# Side-chain changes in a minibinder against a Spo0E-like protein

The surface covered by this binder was mostly helical, a stretch of leucine, valine and methionine side chains interspersed with charged and polar ones. It belonged to the target, a Spo0E-like sporulation regulatory protein from Paenibacillaceae.

Target sequence: MTQFDVGLVHRLADQMEGLALDIKKHVNSPNELNEDVKRMTSILNSFQTLTQASNSGTNPIAKENDVR

Starting binder, 88 residues: DDELDAQLSDLQTKRLIADAADIIVIVLKRIGRAFEKRNGRLSRSEMEAIAQDEMDRHPYVTAHSRVRRYLDHWLSLIINIAAKLAAN

Folding the sequences together gives this model.
Amino acid sequence: MTQFDVGLVHRLADQMEGLALDIKKHVNSPNELNEDVKRMTSILNSFQTLTQASNSGTNPIAKENDVR
Amino acid sequence: DDELDAQLSDLQTKRLIADAADIIVIVLKRIGRAFEKRNGRLSRSEMEAIAQDEMDRHPYVTAHSRVRRYLDHWLSLIINIAAKLAAN
């Protein structure tokens, strides 16, 4: 049983909630709104990749400092 | 004037995108609670039912074709993420 699986869903929900508030703030700012929509899509794609990496189990050349 | 109608429609589209973002937050939270309650035993079909139930609560969002495409894309990604977690 992997505890991070539930935490990942909650982290994603928190990030999406923040982006939804940003979108509401930017309804009059089309460039910023478009960036928020792209960021929402990008974050969801990143989480999908993360779940695949966790299932695969390894980063073949991992260092402690992986900045993304 | 047609330009005024276009401006109102464009603003309405942007507000509906915000509503679509709220829908995916609600769906995510509902899926998370269902994961906790069922110890991660949540089928893809059950996740799709949660998403559909929430979409049915917002017919004004789902009736707008452009906004619906963003919503469908985001929900598809969310369900793919959750289904991979539930497959274990």
């Amino acid at each position: 049983m992997t505890q991070f699986d539930v935490g990942l869903v909650h982290r994603l929900a928190d990030q999406m909630e923040g982006l939804a508030l940003d979108i509401k703030k930017h309804v009059n700012s089309p460039n910023e709104l478009n960036e928020d929509v792209k960021r929402m899509t990008s974050i969801l794609n990143s989480f999908q990749t993360l779940t695949q990496a966790s299932n695969s189990g390894t980063n073949p050349i991992a260092k402690e400092n992986d900045v993304r | 004037d047609d330009e005024l109608d276009a401006q109102l429609s464009d603003l309405q589209t942007k507000r509906l995108i915000a509503d679509a973002a709220d829908i995916i937050v609600i769906v995510l939270k509902r899926i998370g609670r269902a994961f906790e309650k069922r110890n991660g035993r949540l089928s893809r079909s059950e996740m799709e039912a949660i998403a559909q139930d929430e979409m049915d609560r917002h017919p004004y969002v789902t009736a707008h074709s452009r906004v619906r495409r963003y919503l469908d894309h985001w929900l598809s990604l969310i369900i793919n993420i959750a289904a991979k977690l539930a497959a274990n």

All structures and binding outcomes here came from computation, with nothing measured at the bench. Each trial changed the reference, meaning the best binder so far, which met the target mainly through helices 2 and 5.

## Trial 1: lysine 14 to leucine, valine 25 to tyrosine

Predicted affinity following these changes turned out lower. Leu14 kept the lysine's packing against target Pro30 and Leu33, while Tyr25 added target Ala20 to the valine's contacts with Met16 and Glu17. The contacts did not explain the drop, and the starting design remained the reference.

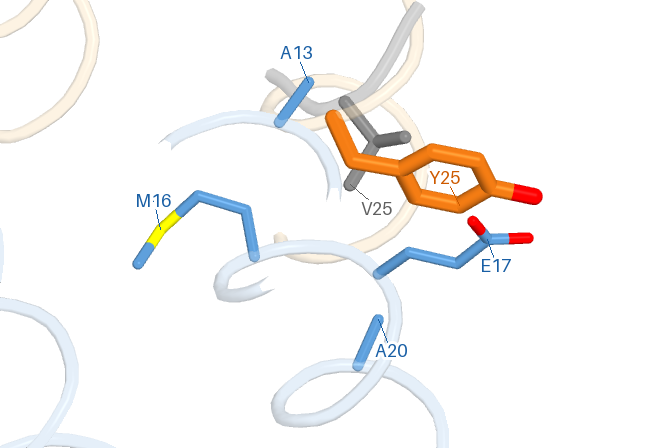
Valine 25 to tyrosine, with the old side chain gray, the new one orange, and target Ala13, Met16, Glu17 and Ala20 blue. In every panel, a dashed line is a polar contact in that particular model; some don't hold up in repeat predictions, and the text doesn't count them.

## Trial 2: valine 25 to tyrosine, isoleucine 81 to serine

In the model, this pair left the binder far worse at binding. On helix 5, Ile81 had rested against target Leu44, Phe47 and Gln48, whereas the small, polar serine reached only Phe47. Lost hydrophobic packing was a plausible cause, although Tyr25 may have contributed.

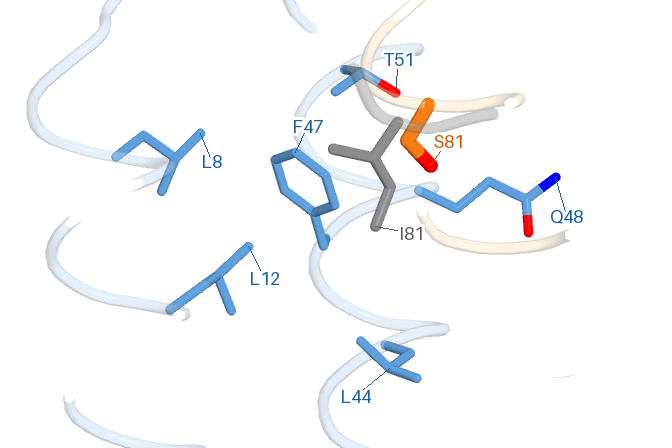
Isoleucine 81 to serine, with target residues including Leu44, Phe47 and Gln48.

## Trial 3: lysine 14 to arginine

With arginine in place, the binder was predicted to outbind the reference. This helix 2 residue still lay against target Pro30 and Leu33 and added a hydrogen bond to the backbone of Val27. Its longer reach and guanidinium group probably made that bond possible. The change was carried forward.

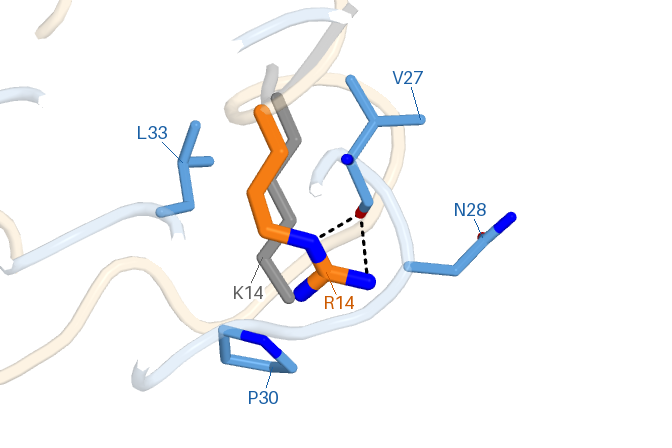
Lysine 14 to arginine, beside target Val27, Asn28, Pro30 and Leu33.

## Trial 4: tyrosine 70 to leucine, tryptophan 74 to histidine

The prediction was that this binder might well bind much as before. Leu70 only grazed target Val37, where the tyrosine had packed. His74 lost Val37 but, also having a ring NH, preserved the hydrogen bond to target Thr41, along with packing on Met40 and Leu44. Binder Asn80 lost its bond to target Gln48. Neither change was kept.

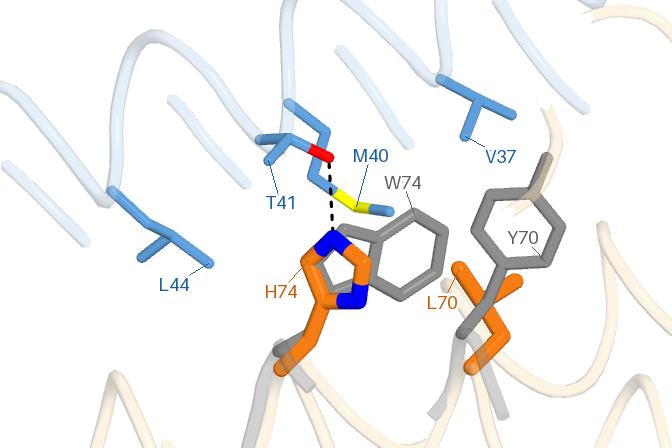
Tryptophan 74 to histidine and tyrosine 70 to leucine, with target Val37, Met40, Thr41 and Leu44.

## Trial 5: arginine 14 to tryptophan, phenylalanine 35 to leucine

These changes were expected to weaken binding and were dropped. Trp14 covered target Val27, Pro30 and Leu33 without the backbone hydrogen bond. Leu35 gave up the phenylalanine's packing on target Phe4 and Val9 for marginal contacts. Either loss could have mattered.

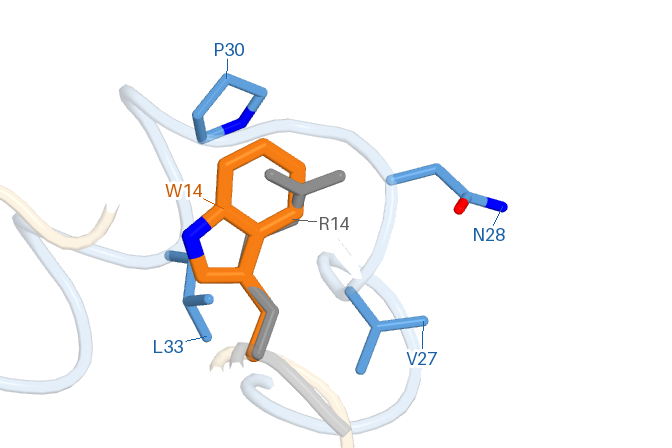
Arginine 14 to tryptophan, beside target Val27, Asn28, Pro30 and Leu33.

## Trial 6: glutamate 36 to alanine, alanine 82 to phenylalanine

The modelled binder bearing this pair stuck about as well as the reference, which stayed. Ala36 lost the glutamate's packing on target Val6 and His10 and its hydrogen bond to His10. Phe82 newly reached target Val9, perhaps compensating.

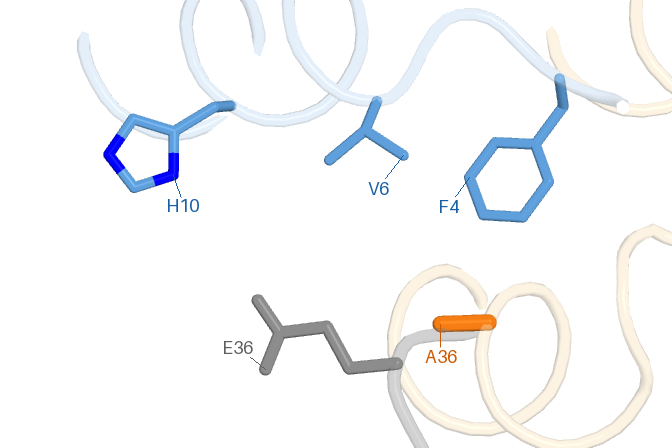
Glutamate 36 to alanine, with target Phe4, Val6 and His10.

## Trial 7: leucine 28 to isoleucine

Computed affinity after this change came out essentially unchanged, so leucine stayed. Both isomers sat against target Leu12, Ala13 and Met16, suggesting that this hydrophobic patch tolerated either branching pattern.

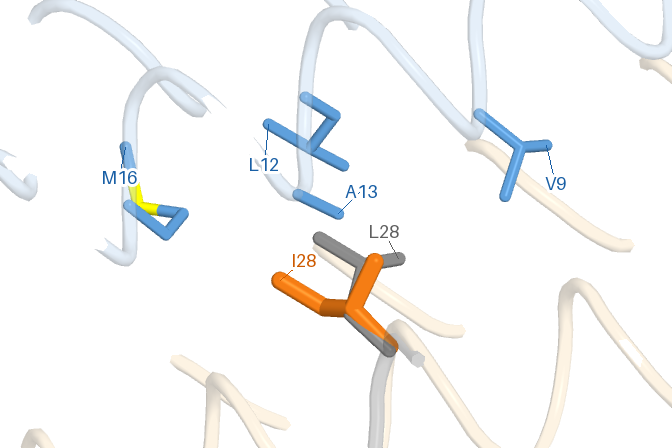
Leucine 28 to isoleucine, with target Val9, Leu12, Ala13 and Met16.

## Trial 8: leucine 28 to valine, asparagine 39 to glycine

In the model, these changes left binding no better or worse, and neither was kept. The shorter Val28 held target Leu12 and Ala13 but lost Met16. In a binder loop, Gly39 brushed target Phe4, where asparagine had made no consistent contact.

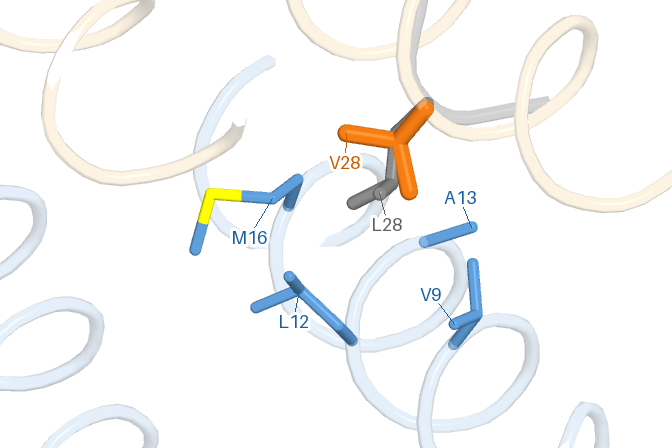
Leucine 28 to valine, with target Val9, Leu12, Ala13 and Met16.

## Trial 9: phenylalanine 35 to methionine, lysine 84 to asparagine

With both in place, the binder was predicted to outperform the reference. Asn84 retained the lysine's packing on target Thr51 and Gln52 and added a hydrogen bond to Thr51. Met35 only skimmed target Val9, where phenylalanine had covered Phe4 and Val9. A short amide may have suited the threonine, but neither change was tested alone. Both were carried forward.

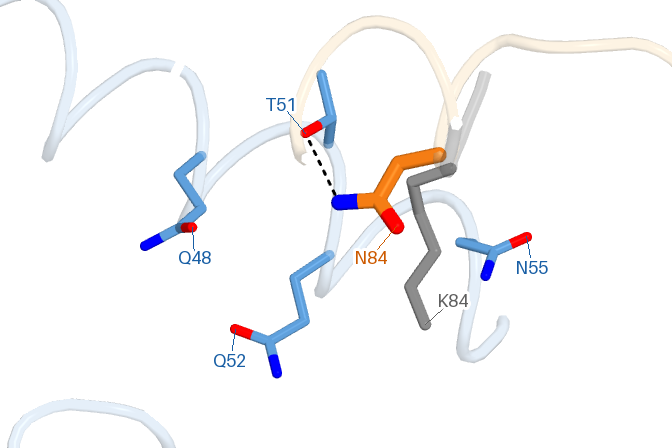
Lysine 84 to asparagine, with target Gln48, Thr51, Gln52 and Asn55.

## Trial 10: leucine 77 to methionine

This change was expected to leave binding as it was. Leucine touched target Leu44 and Asn45, and the longer, flexible methionine also reached Thr41 and Gln48. The wider contact brought no evident benefit, so leucine stayed.

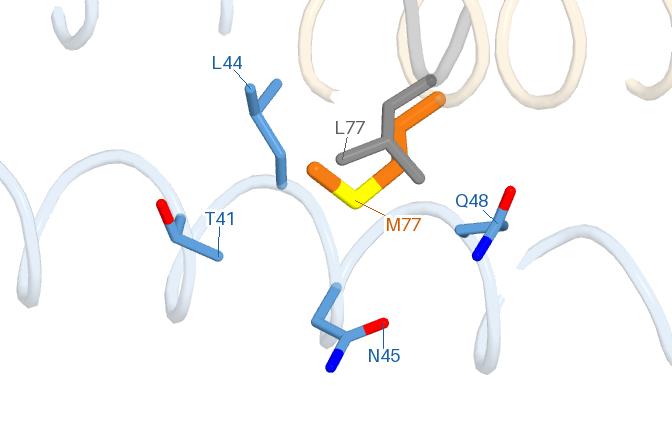
Leucine 77 to methionine, with target Thr41, Leu44, Asn45 and Gln48.

## Trial 11: glutamate 36 to alanine, leucine 77 to methionine

The binder bearing these was predicted to stick as well as the reference, which stood. Met77 repeated its wider contacts, while Ala36 traded the hydrogen bond to target His10 for packing on Val6. As in trial 6, that bond looked dispensable.

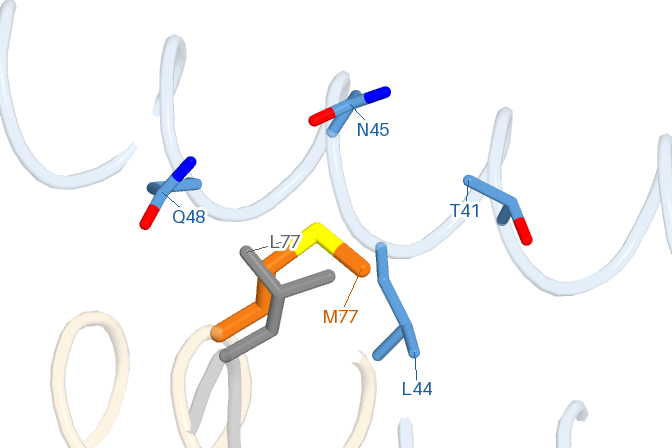
Leucine 77 to methionine, beside target Thr41, Leu44, Asn45 and Gln48.

## Trial 12: isoleucine 24 to valine, lysine 29 to isoleucine

Predicted affinity following this pair turned out about the same. Val24 still met target Met40, while the uncharged Ile29 lost the salt bridge to target Glu17, which thus seemed inessential. Neither change was kept.

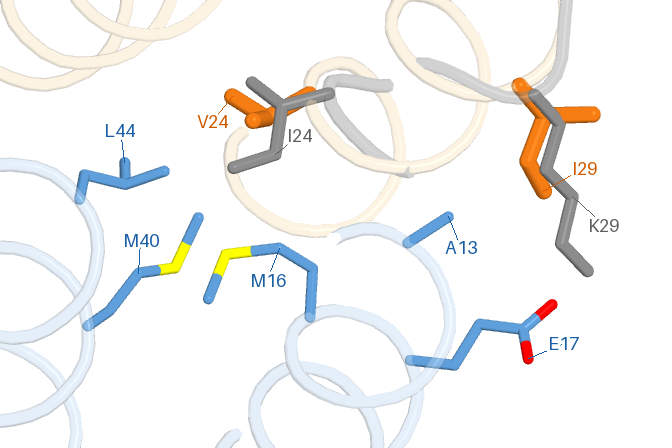
Isoleucine 24 to valine and lysine 29 to isoleucine, with target residues including Ala13, Glu17 and Met40.

## Trial 13: glycine 32 to histidine, asparagine 84 to leucine

In the model, this pair made binding neither better nor worse. His32 lay against target Val6, Val9 and His10, where glycine had hardly reached Val9. Leu84 kept the packing on target Thr51 and Gln52 but lost the hydrogen bond. Gain and loss may have cancelled, and the reference stayed.

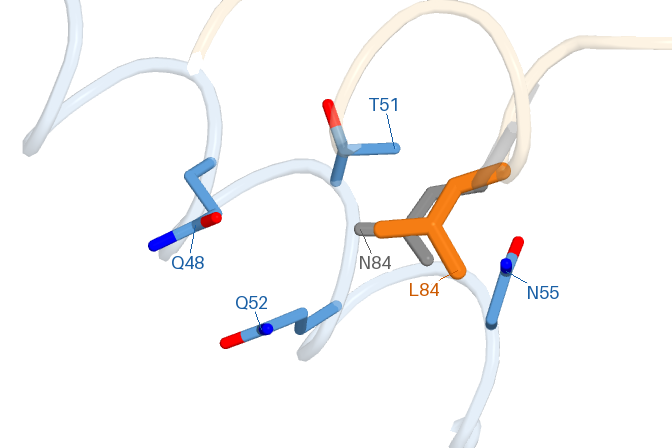
Asparagine 84 to leucine, with target Gln48, Thr51, Gln52 and Asn55.

## Trial 14: arginine 33 to valine

With valine in place, the modelled binder appeared to match the reference. Arg33 had no stable target contact and Val33 only grazed target His10, so this position probably contributed little. Arginine stayed.

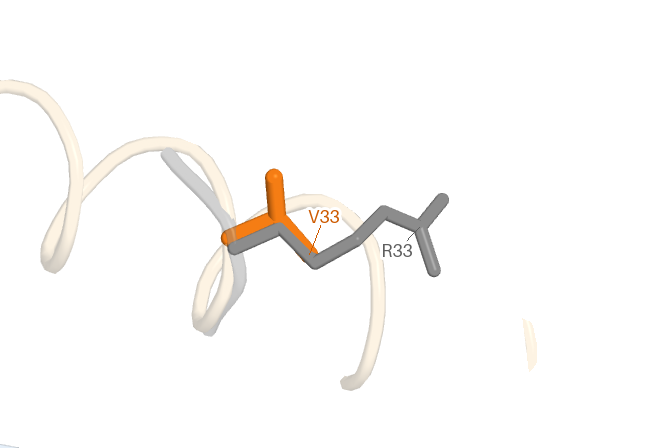
Arginine 33 to valine, with no target residue near enough to draw.

## Trial 15: alanine 18 to serine, alanine 21 to tryptophan

With these changes, the binder was predicted to bind far less avidly. Ser18 loosened the alanine's contact with target Lys24. Ala21 had fitted against target Ala20 and Met40, whereas Trp21 met Met16, Ile23 and Met40. Binder Ile24 lost target Met40, and binder Tyr70 and Trp74 lost target Val37. The bulky indole may have wedged the helices apart, though its effect was not isolated. Both changes were dropped.

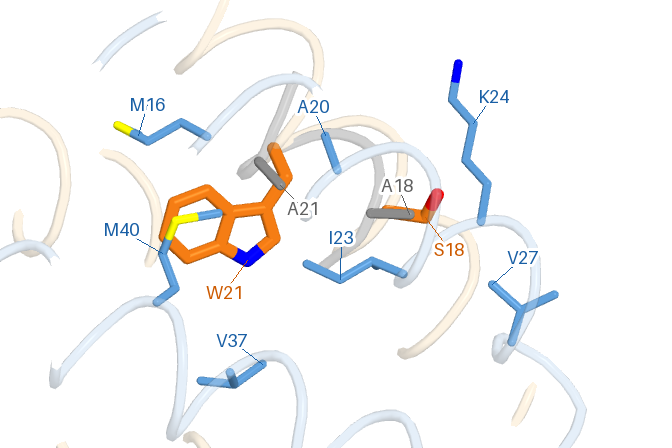
Alanine 21 to tryptophan and alanine 18 to serine, with target residues including Ala20, Ile23, Lys24 and Met40.

## Trial 16: aspartate 5 to glutamate, leucine 8 to glutamate

These helix 1 changes were expected to leave binding unaltered and were not kept. Asp5's faint contact and Leu8's packing with target Asn34 both disappeared, and Glu8 merely brushed target Pro30. This helix seemed peripheral.

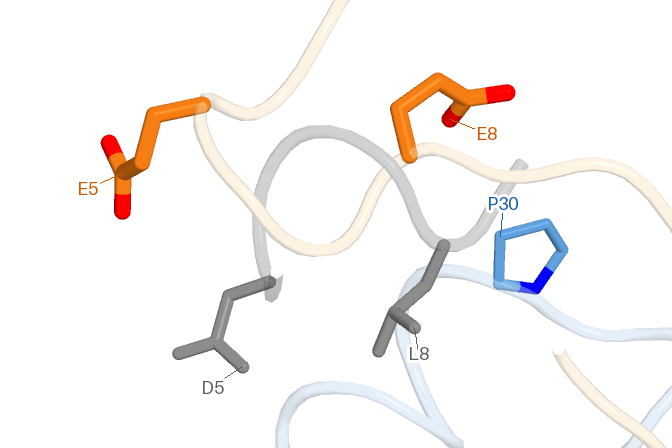
Aspartate 5 to glutamate and leucine 8 to glutamate near target Pro30, with the old binder overlaid on the new pose.

## Trial 17: leucine 8 to proline, leucine 77 to phenylalanine

The binder bearing this pair was computed to hold on as well as the reference. Pro8 lost the contact with target Asn34, while Phe77 added target Gln48 to Leu44 and Asn45. Position 77 apparently accepted various hydrophobic shapes, and the reference stayed.

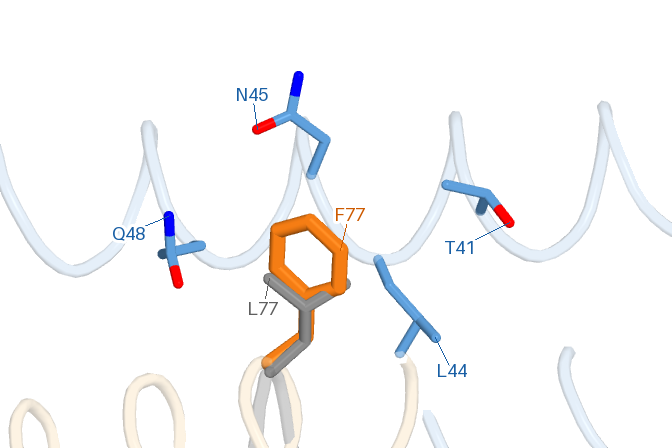
Leucine 77 to phenylalanine, with target Thr41, Leu44, Asn45 and Gln48.

## Trial 18: isoleucine 24 to alanine, tyrosine 70 to leucine

Predicted affinity following these changes turned out higher. Ala24 gave up target Met40 and only skimmed Met16, while Leu70 kept the packing on target Val37. Binder Leu28, Lys29 and Ile78 gained packing on target Val9, Glu17 and Met16, respectively, while binder Ala21 and Leu85 lost target Met40 and Leu8. Smaller side chains may have let the helices settle differently, although Val24 and Leu70 had brought no gain in other pairings. Both changes were kept.

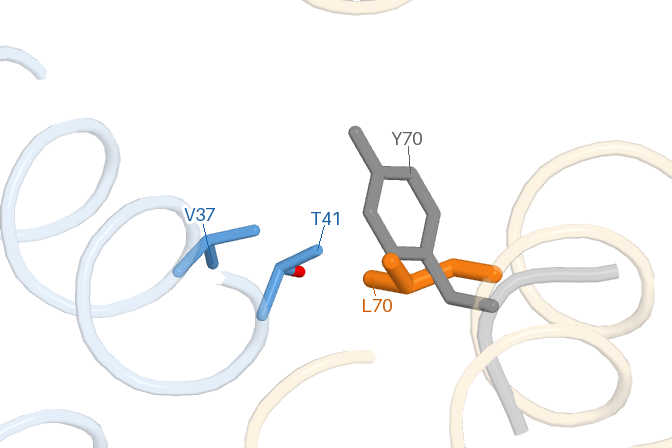
Tyrosine 70 to leucine, with target Val37 and Thr41.

## The best design and what the predictions favored

The trial 18 binder ranked best, with predicted binding far better than the start. It carried lysine 14 to arginine, isoleucine 24 to alanine, phenylalanine 35 to methionine, tyrosine 70 to leucine and lysine 84 to asparagine.

Final sequence: DDELDAQLSDLQTRRLIADAADIAVIVLKRIGRAMEKRNGRLSRSEMEAIAQDEMDRHPYVTAHSRVRRLLDHWLSLIINIAANLAAN

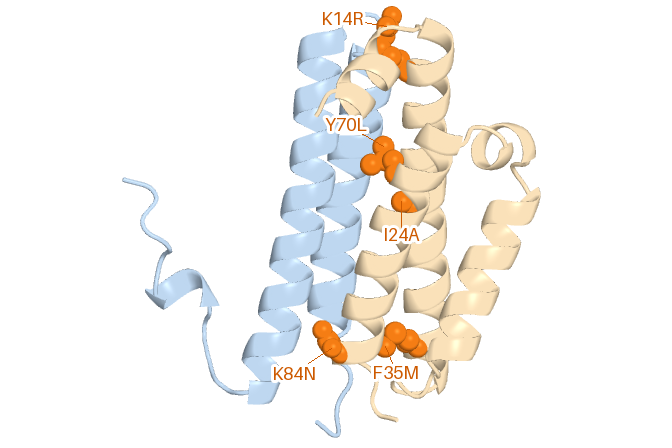
The final complex, with the target pale blue, the binder pale orange and side chains differing from the start as orange spheres.

The predictions favored a hydrophobic binder face with hydrogen bonds toward its ends. Binder Ile81, Trp74 and Leu77 gathered around target Leu44, and an aliphatic residue at 28 covered target Leu12 and Ala13. Positions 28 and 77 tolerated other hydrophobic side chains, and 74 accepted histidine alongside Leu70. Arg14, bonded to the backbone of target Val27, was the only gain isolated to one change. Asn84, bonded to target Thr51, was favored together with Met35, as was Ala24 with Leu70.

On the evidence of paired changes, the predictions also favored keeping binder positions 18, 21 and 25 small, and avoiding tryptophan at 21, tyrosine at 25, serine at 81 and hydrophobic replacements at 14.